The target is a response regulator transcription factor from Flavobacteriia, or possibly one domain of it: MSTLRTIIVEDDPLAQRNIEHLCSKDDRIELIGSFGNSEDAVDFMTSNDVDLIFLDVELPGESGLDLLENSPALPQVIFATANKEYAFDAFQFEATDFLKKPINTGKFEASVTKAMKRASETKVMREKPNYIFVKSDGRLVKIMIADILFIENVGDYVKVVTNSGNFITYNTMRAVDEKLSTYDFYKVHRSFIVNLSKVVDIEDNSLVIDQKVIPISRSNRQGLMDRLNLL

The starting design is an 88-residue minibinder: SRALRRIKEELKRLFKEVLRGGEITPSQIKRIEELARAFIKYVDEDDDRQMELLFDLLMIYRKIIRLFEGGEIDEEERDEIIDEIEDL

Predicted structure:
Amino acid sequence: MSTLRTIIVEDDPLAQRNIEHLCSKDDRIELIGSFGNSEDAVDFMTSNDVDLIFLDVELPGESGLDLLENSPALPQVIFATANKEYAFDAFQFEATDFLKKPINTGKFEASVTKAMKRASETKVMREKPNYIFVKSDGRLVKIMIADILFIENVGDYVKVVTNSGNFITYNTMRAVDEKLSTYDFYKVHRSFIVNLSKVVDIEDNSLVIDQKVIPISRSNRQGLMDRLNLL
Amino acid sequence: SRALRRIKEELKRLFKEVLRGGEITPSQIKRIEELARAFIKYVDEDDDRQMELLFDLLMIYRKIIRLFEGGEIDEEERDEIIDEIEDL
């Protein structure tokens, strides 16, 4: 791989032009789009393969960070920022580099070198974690994804049911569904997310995991059937 | 500034404690994040060196978290992170 298919997401025209200029001078970059907002960038990425994003943390609202969480293929990210207020929030995302605006040539070249190295490694070695951490009983507990049977909503809490026990954590079903979206899990009911690899059988309105009968809501039935590897 | 230097040295000490101890506990995570927020408070965003130090500290912390996410500790990666910490 000799070039990175790159987009820029930056609402300030002067900053956008600065990054475009730097990209145009670097043979390792194939600049394929520049966008002033995250919605246009997300739309572009659904139809185009992107290897690298130069992303302004200071986009209106939370849209810049939401772009990363909602992307179906997660490109490398280099954050560009002019101030410290967003540094910690952006820290939660795994970025290749952070750059202070205005970006100088030396810093730009170094960041692309990091992106090139990561690209060569990621093609072979990128894997999603086989575990999650859950805050339960005042401590963080490491839970292997393969040990999770299903997740149940219990009031304001979520119960993570595993082969070795149950863990109750203060969280929402929406947040858990989003966290597990890249794993073989499916939300079958407003109160249940199931590990599809653990399902024993499925009836019209329910499924079984480890002798537990779990209801399937009408609205989720077709989506569940679409996920199954039916003979 | 004096405050930044003290927070930086405490973060470096805690990072090395975690790496050499072979595990990271929830109390260590909480303390590191409290120090990181304190560092951000004192950073002068018009000072390029201070901002780059902030970015370096945050990137090192993320490398430490990633190191302990796997099952086995990659000793070579750990040693590389320690070298990065020493260069701060």

The binder's second helix lies against target F88 and, with the following loop, meets K84. Its third helix runs across target A87, F91 and the strand residues F98, L99 and K100, with salt bridges to E94, K100 and K107. All structures and binding effects here are computed, and would take experiments to confirm.

Is binding impaired by E52A/L58Q?

Prediction: Yes, impaired. In the starting third helix, E52 forms a salt bridge with target K107, and L58 rests on target A87 and F91. The variant has no reliably modelled pose. Losing the charge pair or putting a polar amide on a hydrophobic patch could each be responsible. The starting design remains the running best.

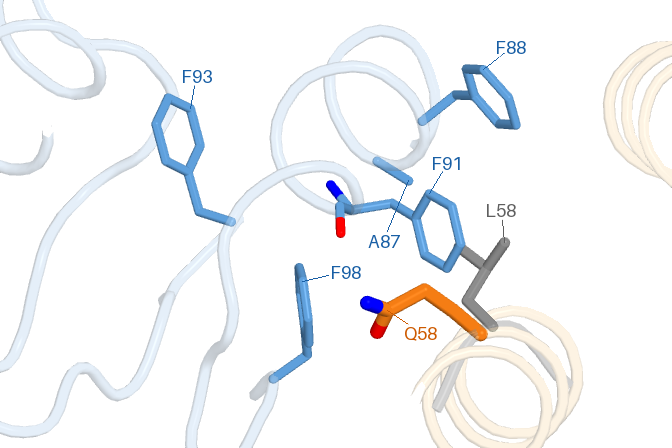
L58Q near target A87, F88, F91, F93 and F98, with the variant overlaid on the earlier pose (old side chain gray, new orange, target blue). Throughout, dashed lines are the polar contacts of just the one model drawn; the text follows the consensus of the predictions, so the two can differ.

Could you tell me whether the E45S variant loses or gains affinity relative to the running best?

Prediction: Neither gain nor loss. In the binder's loop, E45 lies against target N83 and K84 and hydrogen-bonds to the K84 backbone. Serine only grazes target A82, K84 and K100, so the glutamate's contacts seem dispensable. The mutation is not kept.

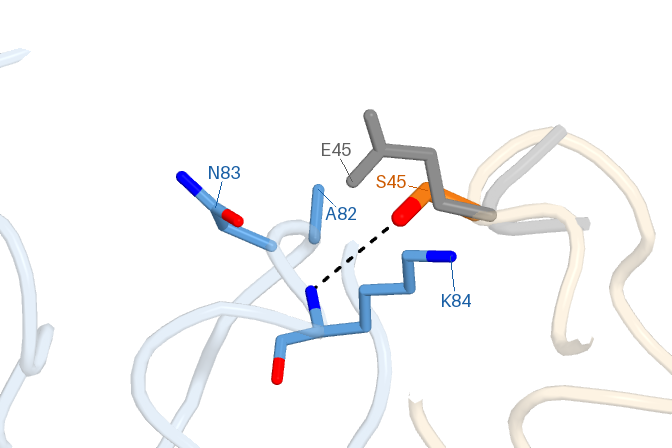
E45S near target A82, N83 and K84, with the old binder overlaid on the new pose.

How would you characterise the binding outcome of R66Q?

Prediction: Essentially unchanged binding. The salt bridge from third-helix R66 to target E94 becomes a hydrogen bond, and binder R62 gains packing against target F91. A neutral polar partner apparently serves E94 about as well as a charged one. R66 stays.

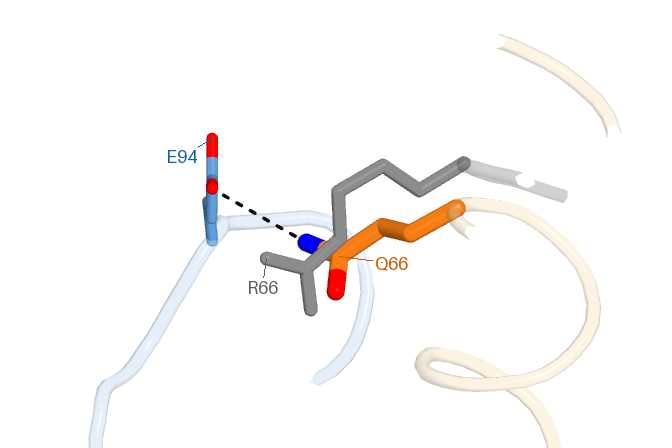
R66Q beside target E94.

Does E52Y give this binder better affinity for the target than the running best has?

Prediction: Yes, much better affinity. Tyrosine gives up the salt bridge with target K107, but packs against L99, K100 and K107 and hydrogen-bonds to the K100 backbone. Lysines have long hydrocarbon stems, so a ring that lies on them while placing a hydrogen bond plausibly outdoes a charge pair. Elsewhere, the binder's E45 backbone bonds to target K100, and L58 and R62 gain contact with target F88 and F91, respectively. This variant becomes the running best.

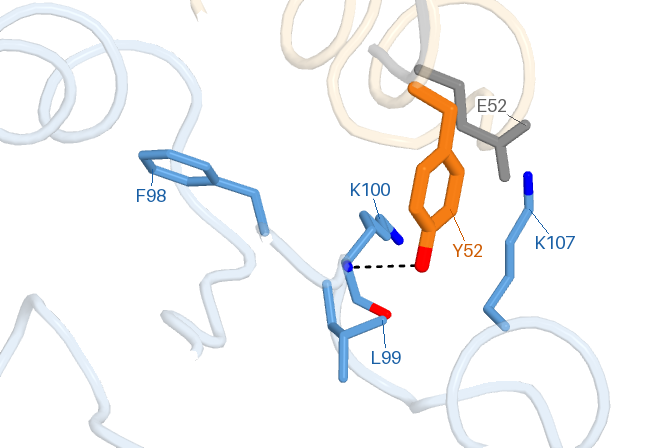
E52Y beside target F98, L99, K100 and K107.

Does binding suffer with R62I/E77K?

Prediction: No, it's preserved. Third-helix R62 packs on target F91, whereas isoleucine only brushes F91 and Q92. Binder R66 gains a hydrogen bond to the target Q92 backbone, which may compensate. Position 77, in the fourth helix, makes no lasting target contact with either side chain. Neither mutation is carried forward.

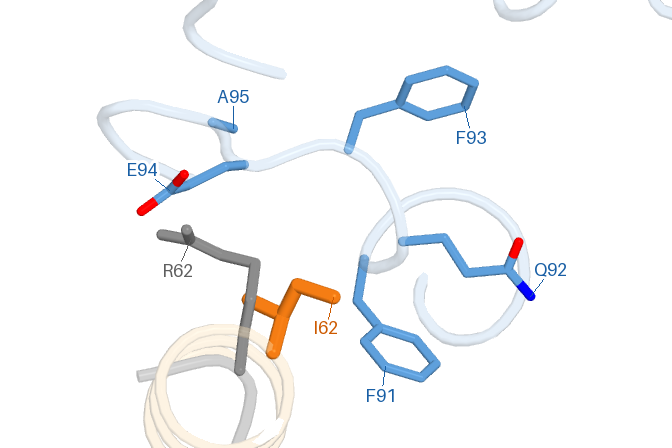
R62I beside target F91, Q92, F93, E94 and A95.

Would you say the F55I variant loses or gains affinity relative to the running best?

Prediction: It loses affinity. From the third helix, F55 spans target T81, F98, L99 and K100, while isoleucine reaches only F98. Binder D48 gains packing on target K100, but the E45 backbone loses its bond there. A hydrophobic side chain alone seems insufficient without the ring's breadth. F55 stays.

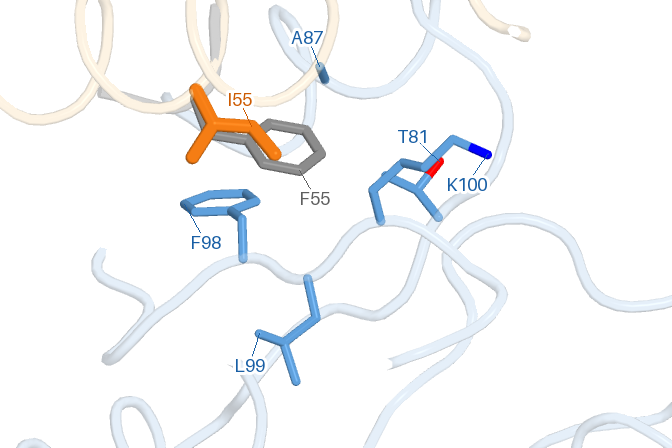
F55I beside target T81, A87, F98, L99 and K100.

How would you describe the binding outcome of Y52W?

Prediction: Severely impaired binding. Tryptophan still packs against target L99, K100 and K107, but loses the hydrogen bond to the K100 backbone. Binder R62 gains a bond to the target F91 backbone, while the E45 bond to target K100 and the F55 contact with target T81 disappear. The tyrosine hydroxyl probably matters, and the larger ring may also unsettle its neighbours. Y52 stays.

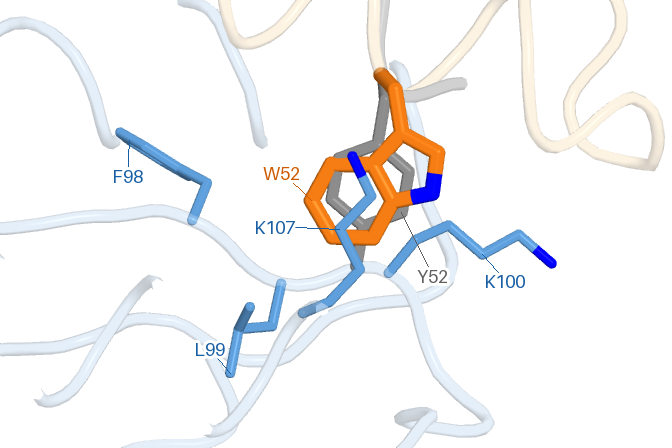
Y52W beside target F98, L99, K100 and K107.

Does E45D/E77K give better affinity than the running best has?

Prediction: No, about equal affinity. The shorter aspartate preserves the loop's packing on target K84 and its backbone bond to target K100, and adds a hydrogen bond to the K84 backbone. Position 77 again has no persistent contact. As with serine, position 45 appears to tolerate a smaller polar residue. Neither mutation is kept.

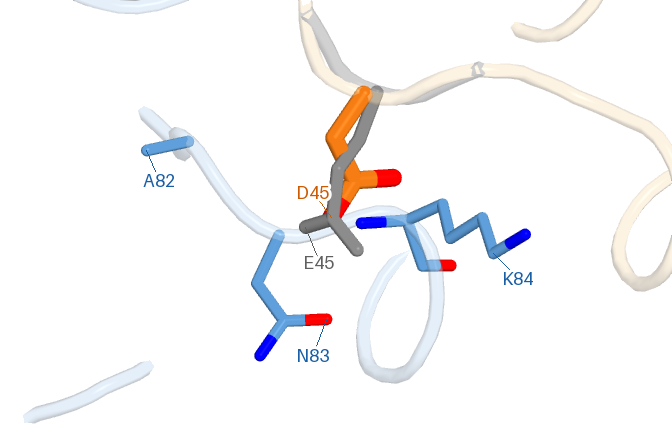
E45D beside target A82, N83 and K84.

Is binding impaired by I40M/Y61M?

Prediction: Not at all; it's enhanced. In the second helix, M40 keeps isoleucine's backbone hydrogen bond to target K84 and its packing on K84 and F88, and also reaches E85. In the third helix, M61 lies on target F91 as tyrosine did. Binder E45 gains contact with target N83, while E33 leaves target F88. Flexible methionines may mould better to this surface, though neither can be credited alone. Both enter the running best.

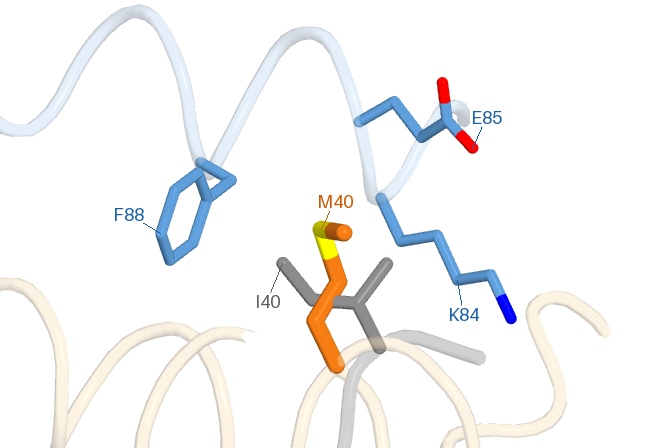
I40M beside target K84, E85 and F88.

Could you tell me whether the Y52M variant loses or gains affinity against the running best?

Prediction: It loses a great deal of affinity. No dependable pose emerges, so methionine's contacts are unknown. It has neither ring nor hydroxyl, which probably leaves it unable to reproduce tyrosine's packing and hydrogen bond at target K100. Y52 is retained.

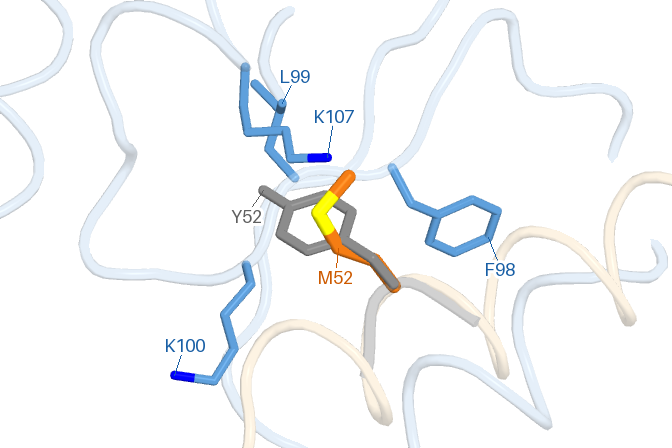
Y52M near target F98, L99, K100 and K107, with the variant overlaid on the earlier pose.

How would you characterise the binding outcome of R37F?

Prediction: Essentially unchanged binding. Arginine and phenylalanine both rest on target F88 from this second-helix position, and neighbouring A36 loses its contact with that ring in the variant. Arginine's stem and flat tip may already cover F88 adequately. R37 stays.

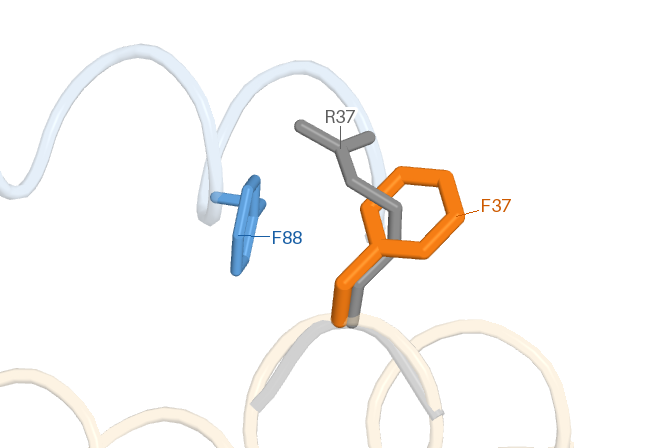
R37F beside target F88.

Does L54F give this binder better affinity than the running best has?

Prediction: Yes, better affinity. In the third helix, leucine touches only target K84, whereas phenylalanine reaches both K84 and F88. The larger ring probably fills space between the lysine stem and the target's aromatic ring. Binder R62 also gains packing on target E94, while A36 loses contact with target F88. L54F joins the running best.

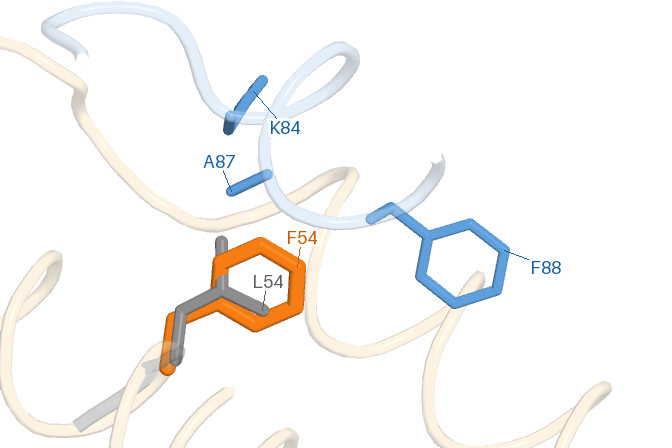
L54F beside target K84, A87 and F88.

Does binding suffer with M40A/R62I?

Prediction: Yes, it is impaired. A40 keeps the backbone bond to target K84 but loses methionine's packing on K84, E85 and F88. I62 still touches target F91 and E94, without arginine's bond to the Q92 backbone. Binder R66 loses its salt bridge with target E94 and sits near the like-charged target R118, and nearby packing shifts. R62I was tolerated earlier, which casts suspicion on M40A, but that was in a different background. Neither is kept.

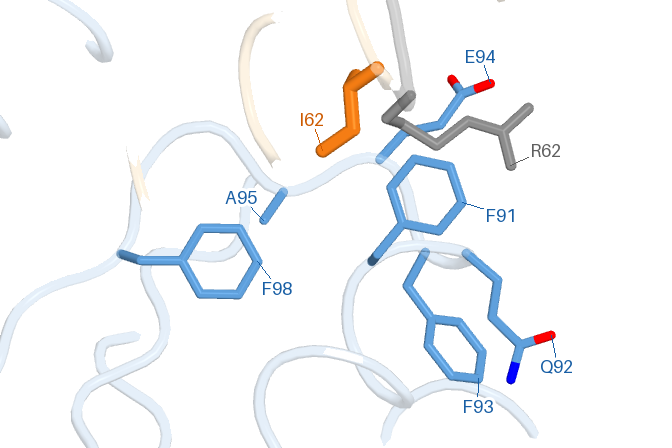
R62I beside target F91, Q92, F93, E94, A95 and F98.

Would you say the E45F/Y52I variant loses or gains affinity relative to the running best?

Prediction: It loses affinity, by a wide margin. F45 spreads over target A82, N83, K84 and K100, trading glutamate's bond to the K84 backbone for one from its own backbone to K100. I52 touches only target K107, giving up tyrosine's packing on L99 and K100 and its hydrogen bond. The other replacements of Y52 make Y52I the likelier cause, although E45F is not tested alone. Both are dropped.

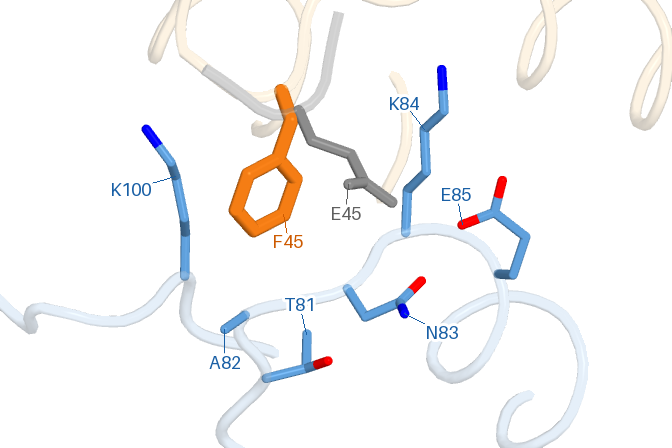
E45F beside target T81, A82, N83, K84, E85 and K100.

How would you describe the binding outcome of L58E?

Prediction: Severely impaired binding. L58 sits against target A87, F88 and F91. Glutamate keeps the aromatic contacts but loses A87. Binder F54, F55 and M59 now touch target F91, while M61 and R62 leave it. Burying a charge on this hydrophobic patch is probably costly, and the result fits the earlier loss with the variant containing polar L58Q. L58 stays.

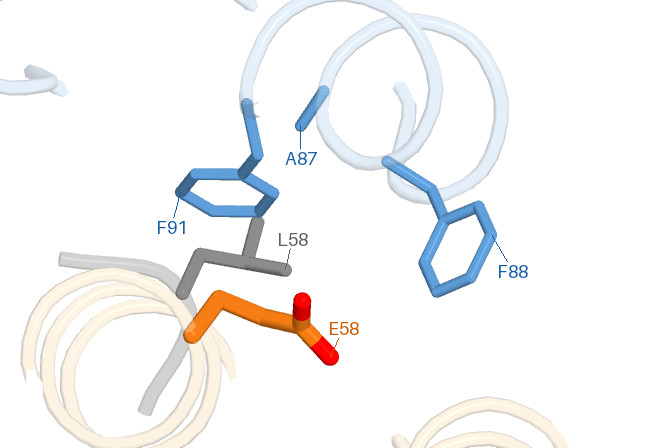
L58E beside target A87, F88 and F91.

The best design overall carries I40M/E52Y/L54F/Y61M, has a confidently modelled interface and is predicted to bind far better than the start: SRALRRIKEELKRLFKEVLRGGEITPSQIKRIEELARAFMKYVDEDDDRQMYLFFDLLMIMRKIIRLFEGGEIDEEERDEIIDEIEDL

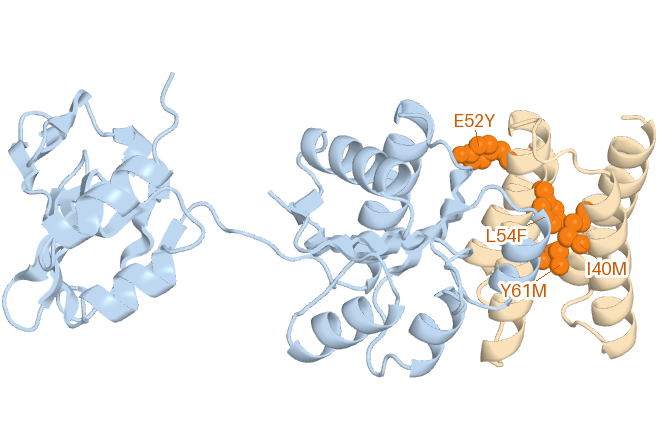
The final complex, with the target pale blue, the binder pale orange and side chains that differ from the start as orange spheres.

For this target, the predictions favor broad hydrophobic coverage combined with a well-placed hydrogen bond. Binder position 52 wants tyrosine, lying on target L99, K100 and K107 and bonding to the K100 backbone. Phenylalanine suits position 55, against the target's strands, and position 54, against target K84 and F88. Leucine suits position 58, over target A87, F88 and F91, and methionines at 40 and 61 are favored as a pair. Binder positions 37, 45, 62, 66 and 77 tolerate at least some substitutions, without predicted gain. The predictions argue against replacing Y52, even with another aromatic, against shrinking F55 or probably M40, and against putting a negative charge at 58.